Designing an antibody Fv against ribosomal protein eL20

The target is large ribosomal subunit protein eL20 from Candidatus Marsarchaeota: MITQKVFKVAGVMKSSFGWQRFTKYVLAPNEKVALERIYSIIGSKHRLKRFQIKIQEIKPVENTEEIQDPIIRSFVEQKV

The starting Fv, with its heavy chain (HC) and light chain (LC) each numbered sequentially: VH: QVQLVQSGAEVKKPGASVKVSCKASGYTFTSYSIHWVRQAPGQGLEWMGEIFPLIGQTNYNEKFKSRVTMTRDTSTSTVYMELSSLRSEDTAVYYCARVYDAEGLDLWGQGTTVTVSS VL: DIQMTQSPSSLSASVGDRVTITCRASQGINKYLAWYQQKPGKAPKLLIYSASKLQTGVPSRFSGSGSGTDFTFTISSLQPEDIATYYCQQNLSASYTFGQGTKLEIK

Predicted structure:
């Protein structure tokens, strides 16, 4: 059984005017899976390759009030 | 306590290399990128590059890209910055610093003085 | 690279004065600007992040404002311990450029 955690992932990604800051929250069992999911989400949505995504922070979220994604927030508030 | 502790001062000749260490303690080492910033005597601050310790991903200032290498050892919570082909203008204090909340360098090492002289 | 120009490069003020330092970016950086204080022989200390947010433990006499290209750092009532060099830094993208610094002295 693999327990999912919410990870905050922050950094910069390439945009048309240079670089754009991002903060995303993802469900994952650990930091490495969280990272892969972030690469997949950002790469697909923004048409970016990995070298165009620079990660600066990845950590588990202890305070659910920080989570702004309504789907992730709902999951954490309902899940045990 | 949360801190970054750097290796001691170095004196080098032109053409040599220097490797500065930065040991983290008191926080989750792999969660935050570590940046390197240098300051030549009487001069301002110059960003050299960063490393994200979880995966070792680096991002270098183009000015230094051909001469700088940043690595980490997760088992000792230590990052390293190596600068090769040293010149007298590389004489500076070299700082490591942690990004917090992806918005600022909130934790700094004490600095490492590197002197390059013939 | 995004150039950061600080003004002035040095200034003298009296204890109790309102001190203002400006920082201008060569292109828009939104609110991704930090302010640091550096005393001689010491590492820089983060004071302000996101242009206007006060770092924990920093006295409320320090403040920041601005967005886009023009930013202001203010000390509302200068204290003797505020003698330092102050730097802005854009942290939108590499090379995460610093301003050239503003040396603050007490008259």
């Amino acid at each position: 059984m693999i327990t999912q955690k919410v990870f905050k992932v922050a950094g910069v990604m390439k945009s048309s005017f240079g670089w754009q800051r991002f903060t995303k929250y993802v469900l994952a069992p650990n930091e490495k899976v969280a990272l892969e999911r972030i690469y997949s989400i950002i790469g697909s949505k923004h048409r970016l390759k990995r070298f165009q995504i620079k990660i600066q922070e990845i950590k588990p979220v202890e305070n659910t009030e920080e989570i702004q994604d309504p789907i992730i927030r709902s999951f954490v508030e309902q899940k045990v | 306590q949360v801190q970054l502790v750097q290796s001691g001062a170095e004196v080098k000749k032109p053409g040599a290399s220097v490797k500065v260490s930065c040991k983290a303690s008191g926080y989750t080492f792999t969660s935050y990128s570590i940046h390197w910033v240098r300051q030549a005597p009487g001069q301002g601050l110059e960003w050299m590059g960063e490393i994200f310790p979880l995966i070792g991903q680096t991002n270098y200032n183009e000015k230094f890209k051909s001469r700088v290498t940043m690595t980490r050892d997760t088992s000792t919570s230590t990052v390293y910055m190596e600068l090769s082909s040293l010149r007298s203008e590389d004489t500076a204090v070299y700082y490591c610093a942690r990004v917090y909340d992806a918005e600022g360098l909130d934790l700094w090492g004490q600095g490492t003085t590197v002197t390059v002289s013939s | 690279d995004i150039q950061m120009t600080q003004s002035p490069s040095s200034l003298s003020a009296s204890v109790g004065d309102r001190v203002t330092i400006t920082c201008r970016a060569s292109q828009g950086i939104n609110k991704y600007l930090a302010w640091y204080q550096q005393k001689p022989g010491k590492a820089p200390k983060l004071l302000i992040y996101s242009a206007s947010k006060l770092q924990t433990g920093v006295p409320s006499r320090f403040s920041g404002s601005g967005s886009g290209t023009d930013f202001t750092f203010t000390i509302s009532s200068l204290q003797p311990e505020d003698i330092a060099t102050y730097y802005c830094q854009q942290n939108l993208s590499a090379s995460y450029t610093f301003g050239q610094g503003t040396k603050l002295e007490i008259k």

All structures and binding outcomes here are computed predictions, not measurements.

1. What does HC S31→M / LC N91→E do to the starting design? The result is a predicted loss. Originally, HC S31 in CDR-H1 hydrogen-bonds to the backbone of target I58, and the backbone of LC N91 in CDR-L3 bonds to target R21. The mutant cannot be placed reliably on the target, so the fate of those bonds is unknown. The starting design remains the current lead.

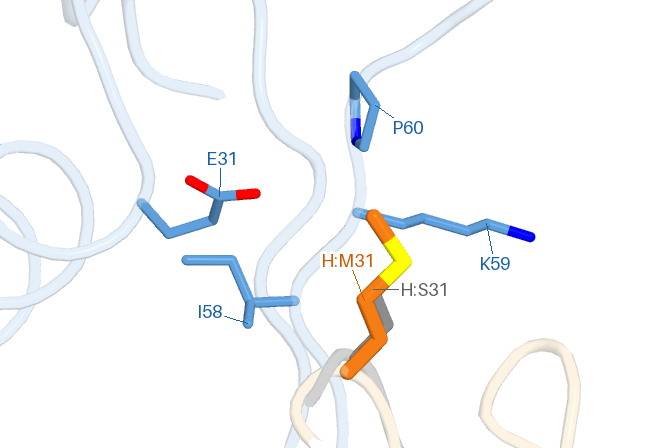
HC S31→M near target E31, I58, K59 and P60, with the old side chain gray, the new one orange and target residues blue. Here and below, any dashes link polar atoms that lie close in one sampled model; the text follows the consensus of the predictions, so the two can differ.

2. How does HC F52→W / HC N59→R fare in CDR-H2? It is predicted to bind worse. HC F52 lies along the target strand from I55 to I58, and HC N59 rests against target K54. Tryptophan might crowd the strand, and arginine might repel the lysine, but the modelled complex is too uncertain to support either idea.

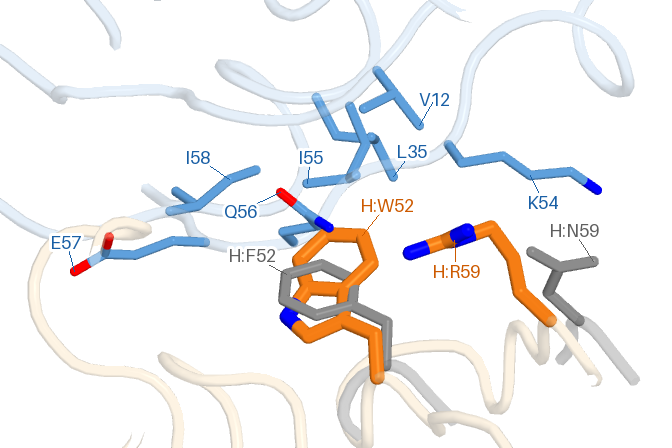
HC F52→W / HC N59→R near target L35 and K54 to I58.

3. What about HC Y32→E / LC L92→Q? This pair is computed to be unfavorable. HC Y32 sits against target E57, and LC L92 against target W19. A glutamate beside E57 could be repelled, although no dependable binding geometry emerges to test this. The starting design stays.

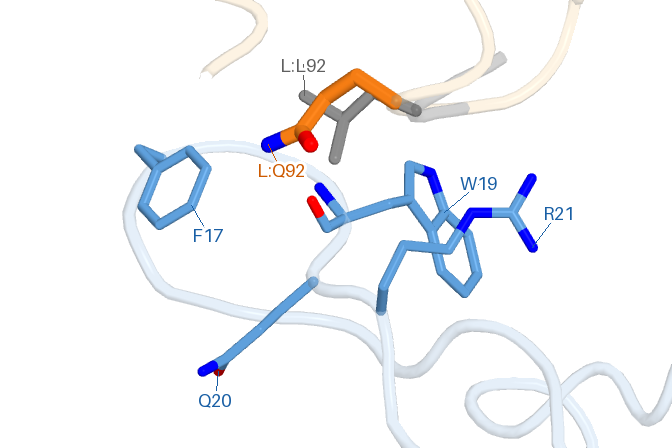
LC L92→Q, laid onto the earlier design's pose, near target F17, W19, Q20 and R21.

4. What happens with LC L92→A alone? It gives a predicted gain. The leucine packs against target W19, whereas alanine only grazes W19, Q20 and R21. Less contact does not itself explain an improvement, though a small side chain may let CDR-L3 settle more easily beside this strand. This design becomes the current lead.

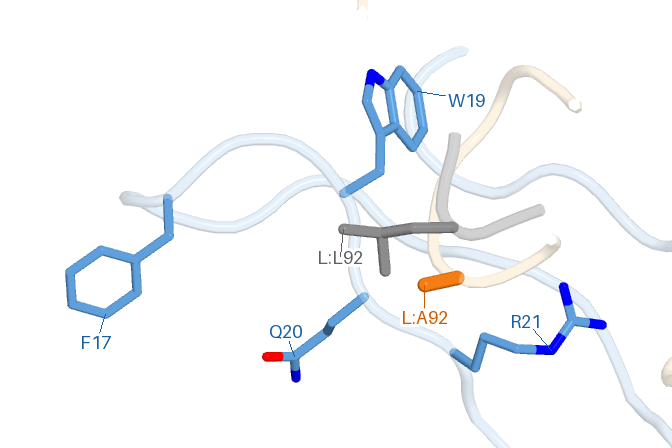
LC L92→A near target F17, W19, Q20 and R21.

5. Where does HC L54→T / LC Y32→L take us? It brings a large predicted loss. HC position 54 in CDR-H2 faces a target helix, and threonine exchanges leucine's contact with E31 for one with L35. In CDR-L1, leucine lies against target R21 as tyrosine does. Elsewhere, HC F52 reaches target L35 and HC Y32 loses target K59. Giving up an aromatic ring beside arginine could be costly, but these modest shifts do not account for so large a drop.

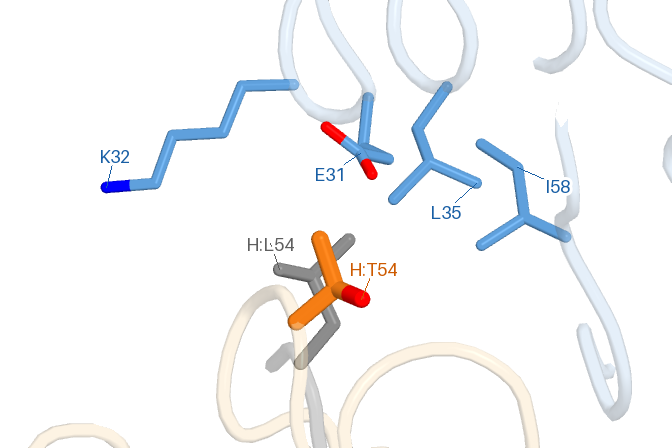
HC L54→T near target E31, K32, L35 and I58.

6. How does HC S31→R / LC Y96→W compare with the current lead? It is predicted to bind better. Arginine keeps the backbone-to-backbone bond with target I58 and, in place of serine's side-chain bond, forms a salt bridge with target E31 and lies along I58, K59 and P60. HC S33 adds a bond to the backbone of target Q56. LC position 96 makes only glancing contact before and after. Arginine's reach and charge offer the more visible explanation, but neither mutation is tested alone, and both enter the current lead.

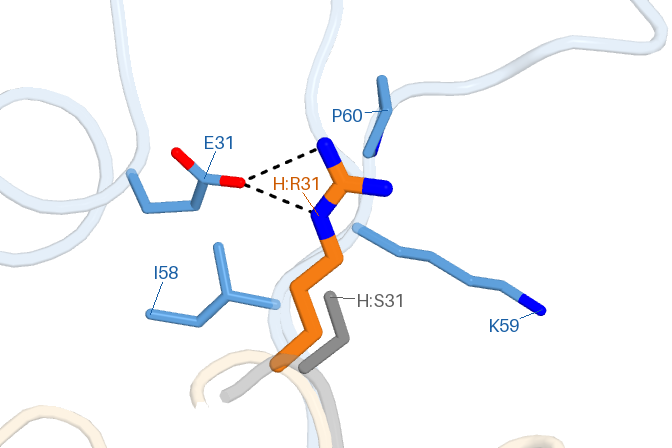
HC S31→R near target E31, I58, K59 and P60.

7. What is the effect of HC D101→N / LC N91→L? Predicted binding is about the same. HC D101 in CDR-H3 forms salt bridges with target K8 and K59 but also sits close to the negative E57. Asparagine gives up both the bridges and the repulsion, hydrogen-bonds to K59 and keeps the backbone bond to E57, so the effects may cancel. LC L91 preserves the backbone bond to target R21. The current lead is unchanged.

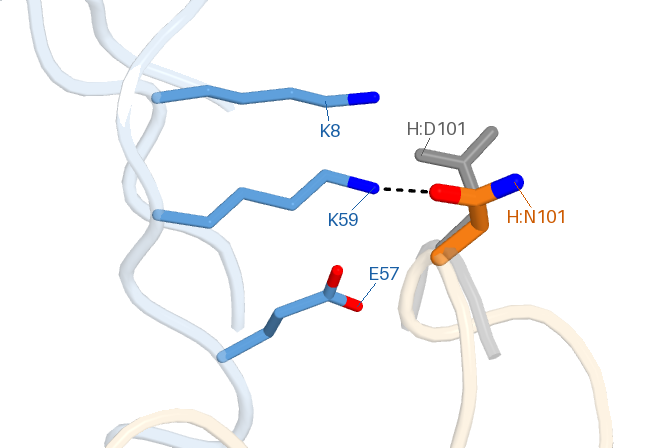
HC D101→N near target K8, E57 and K59.

8. And HC S33→Q / HC L54→Y? This design is computed to be strongly unfavorable. Glutamine keeps the backbone pairing with target Q56, but its side chain bonds to the backbone of target I55 instead of Q56. Tyrosine covers target E31, K32 and L35 and bonds to the K32 backbone. Meanwhile, HC E50 loses its bond to target Q56, HC F52 leaves target E57, and HC I55 leaves target L35. The larger side chains seem to make their own contacts at their neighbors' expense.

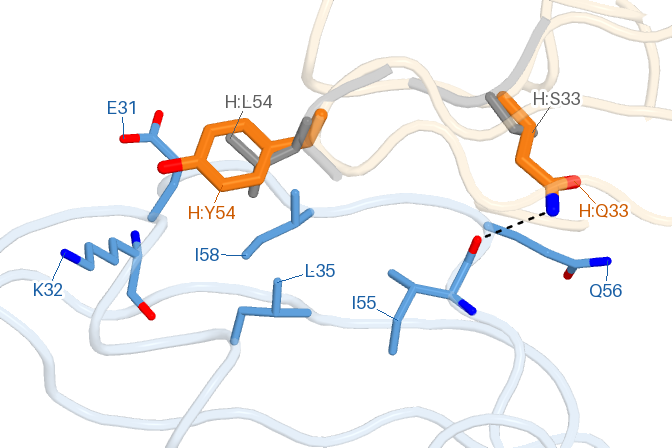
HC S33→Q / HC L54→Y near target E31, K32, L35, I55, Q56 and I58.

9. What follows from HC R31→I / LC S93→Y? A large loss is predicted. Isoleucine retains the backbone bond to target I58 and touches E31 and K59, but it cannot form a salt bridge and misses P60. Tyrosine presses on target W19 and Q20, in a region serine only skims, while LC N91 loses its bond to target R21. Added bulk may displace CDR-L3, and a new backbone bond from HC T58 to target K54 does not appear to compensate.

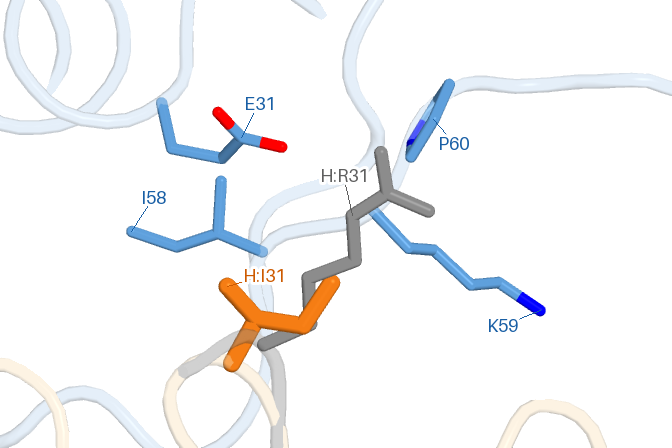
HC R31→I near target E31, I58, K59 and P60.

10. How does the interface respond to HC D101→R / LC N91→W? The design is predicted to bind worse. Both backbone bonds survive, to target E57 and R21 respectively, and tryptophan adds packing on R21. Arginine, however, forfeits the salt bridges to target K8 and K59 and puts a positive charge near K59. Since neutral asparagine is tolerated in design 7, repulsion is a plausible cause, though the tryptophan may contribute.

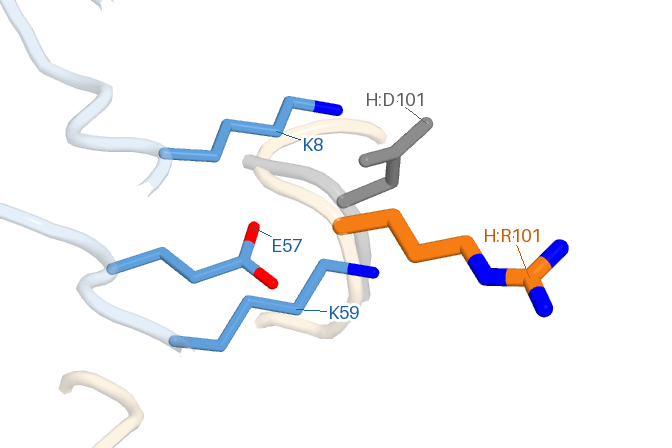
HC D101→R near target K8, E57 and K59.

11. What do we get from HC R31→H / LC Y32→A? The outcome is a predicted loss. Histidine still covers target I58 to P60 and bonds to the I58 backbone, but it meets target E31 with a hydrogen bond instead of a salt bridge. Alanine hardly reaches target R21, on which the tyrosine rests, and HC D101 loses its bridge to target K59. Weaker charge pairing and the missing ring could both matter.

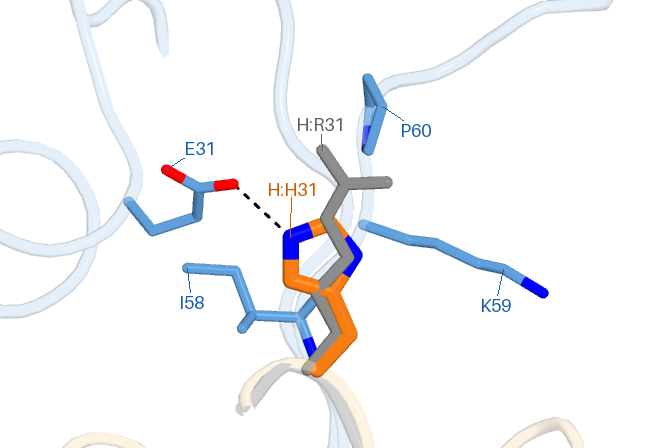
HC R31→H near target E31, I58, K59 and P60.

12. How does HC A102→V / LC S93→W perform? It is computed to be unfavorable. Valine in CDR-H3 keeps alanine's backbone bonds to target R21 and E57 and adds packing on A10, R21, Q56 and E57. Tryptophan, far larger than serine, lies against target G18 and W19 and bonds to the W19 backbone. These added contacts do not explain the loss, although this design shares with design 9 a large ring at LC position 93.

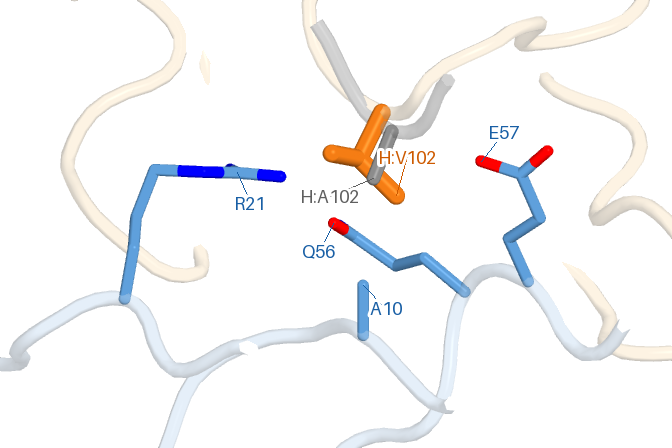
HC A102→V near target A10, R21, Q56 and E57.

13. What comes of HC F52→S / LC Y32→F? Binding is predicted to be much worse. HC F52 spans target I55 to I58, while serine only brushes I55. On the LC, phenylalanine preserves the packing on target R21. Stripping the ring from the target strand is the likelier cause, though the missing tyrosine hydroxyl cannot be ruled out.

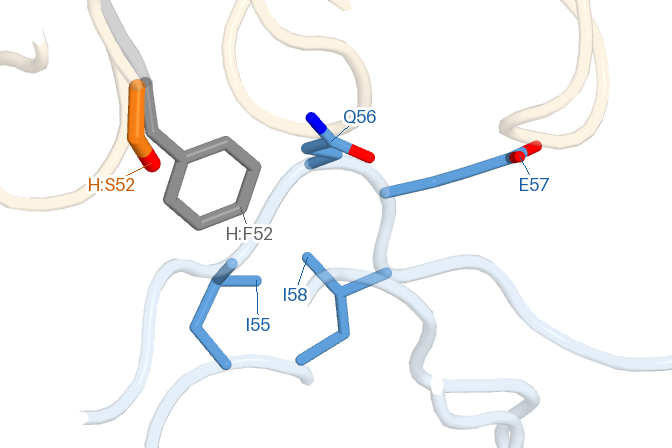
HC F52→S near target I55, Q56, E57 and I58.

14. What does HC Y32→H do by itself? It is computed to be roughly neutral. Tyrosine lies against target E57 and K59. Histidine stays on E57 and adds a hydrogen bond to it, but loses K59. The trade appears even, suggesting that either ring suits this spot, and the current lead keeps its tyrosine.

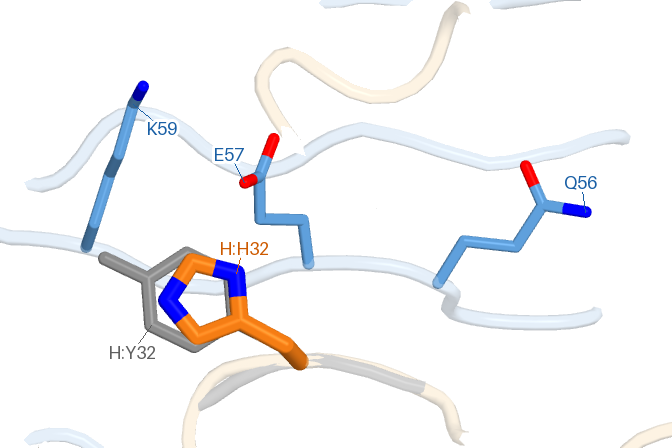
HC Y32→H near target Q56, E57 and K59.

15. What about HC E50→P / HC F52→Y? The pair yields a predicted loss. Proline has no lasting contact with the target, so the glutamate's hydrogen bond to Q56 disappears. Tyrosine covers target I55, Q56 and I58 but misses E57. New bonds from HC S33 to the target I55 backbone and from LC N91 to target R21 seem insufficient, and proline may also strain the base of CDR-H2.

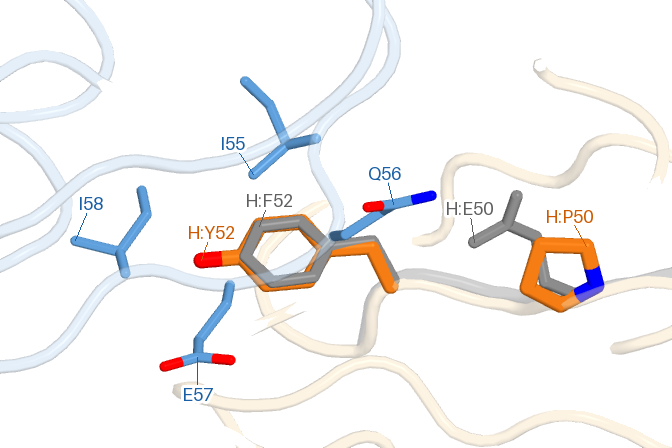
HC E50→P / HC F52→Y near target I55, Q56, E57 and I58.

16. How does HC L54→E / HC E103→A turn out? There is little predicted change. Glutamate moves from leucine's target partners, E31 and K32, to K32 and L35, without forming a salt bridge. HC E103 in CDR-H3 scarcely meets target R21, so alanine removes little. HC I55 shifts from target L35 to Y39, and HC Q57 bonds to Y39, while HC D101 loses its bridge to target K8. These exchanges may balance, and the current lead stands.

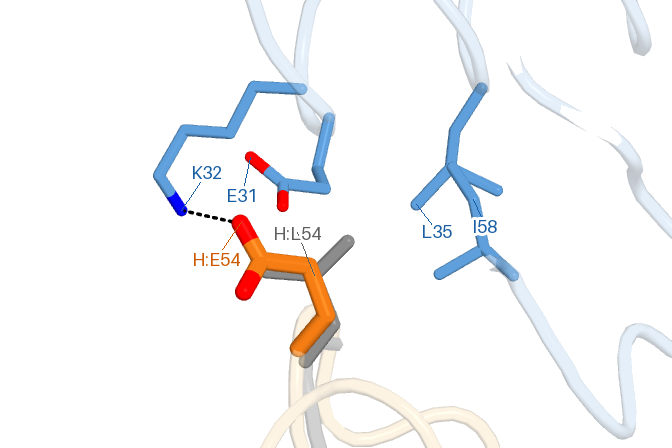
HC L54→E near target E31, K32, L35 and I58.

17. What does HC L54→F / HC V99→L bring? It is computed to be favorable. Phenylalanine keeps target E31 and K32 and extends to the hydrophobic L35. In CDR-H3, leucine packs on target Q56, which valine hardly reaches. HC R31 loses its salt bridge to target E31 and its packing on I58, and HC S33 loses its side-chain bond to the Q56 backbone. The added packing apparently outweighs these losses, though the credit cannot be divided. Tyrosine covers the same helix residues in design 8, so coverage alone does not ensure a gain. Both mutations join the current lead.

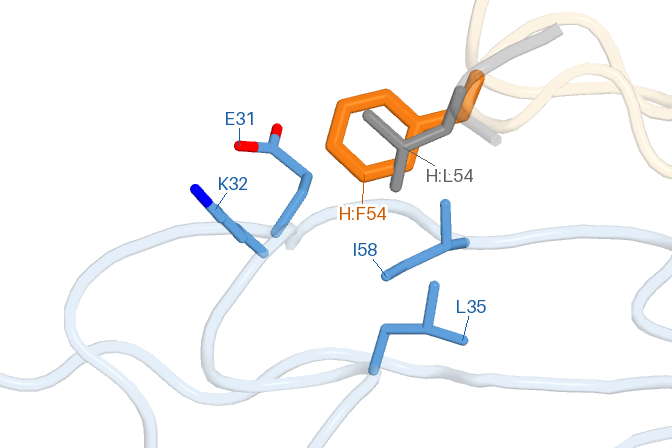
HC L54→F near target E31, K32, L35 and I58.

The best design overall carries HC S31→R / HC L54→F / HC V99→L / LC L92→A / LC Y96→W. It is predicted to bind far better than the start, with a confidently modelled interface.

Its sequence is: VH: QVQLVQSGAEVKKPGASVKVSCKASGYTFTRYSIHWVRQAPGQGLEWMGEIFPFIGQTNYNEKFKSRVTMTRDTSTSTVYMELSSLRSEDTAVYYCARLYDAEGLDLWGQGTTVTVSS VL: DIQMTQSPSSLSASVGDRVTITCRASQGINKYLAWYQQKPGKAPKLLIYSASKLQTGVPSRFSGSGSGTDFTFTISSLQPEDIATYYCQQNASASWTFGQGTKLEIK

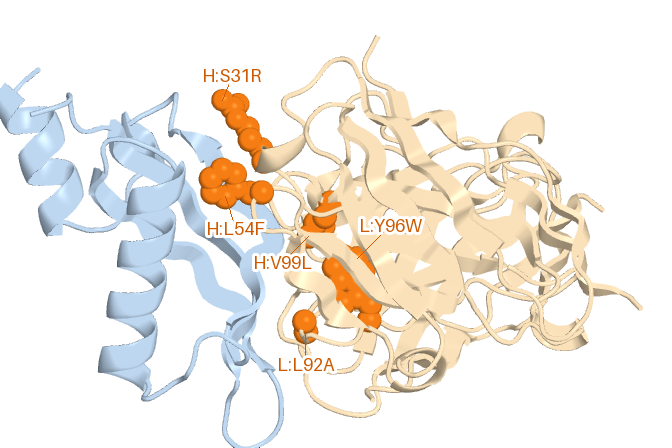
The whole final complex, with the target pale blue, the binder pale orange and the side chains that differ from the start as orange spheres.

What, then, does this target want from a binder? The predictions favor a close fit along its strand from I53 to P60. The backbones of HC R31 and HC S33 pair with target I58 and Q56, HC Q57 bonds to the backbone of target I53 and I55, and HC F52 lies over the strand. Target Q56 takes a hydrogen bond from HC E50 and packing from HC L99. Around this core, the predictions favor a long arginine at HC 31, even without its salt bridge, a ring at HC 32, and HC F54 and HC I55 against the target helix. HC 101 suits an acidic or neutral polar side chain near target K8 and K59. Target R21 is held by the ring of LC Y32 and the backbones of HC A102 and LC N91, while alanine is preferred to leucine at LC 92.

The predictions disfavor replacing HC F52 or LC Y32, proline at HC 50, an acid at HC 32, a positive charge at HC 101, and extra bulk at HC 33, HC 102 or LC 93. These cautions all come from paired mutations, so each is an inference about the individual position.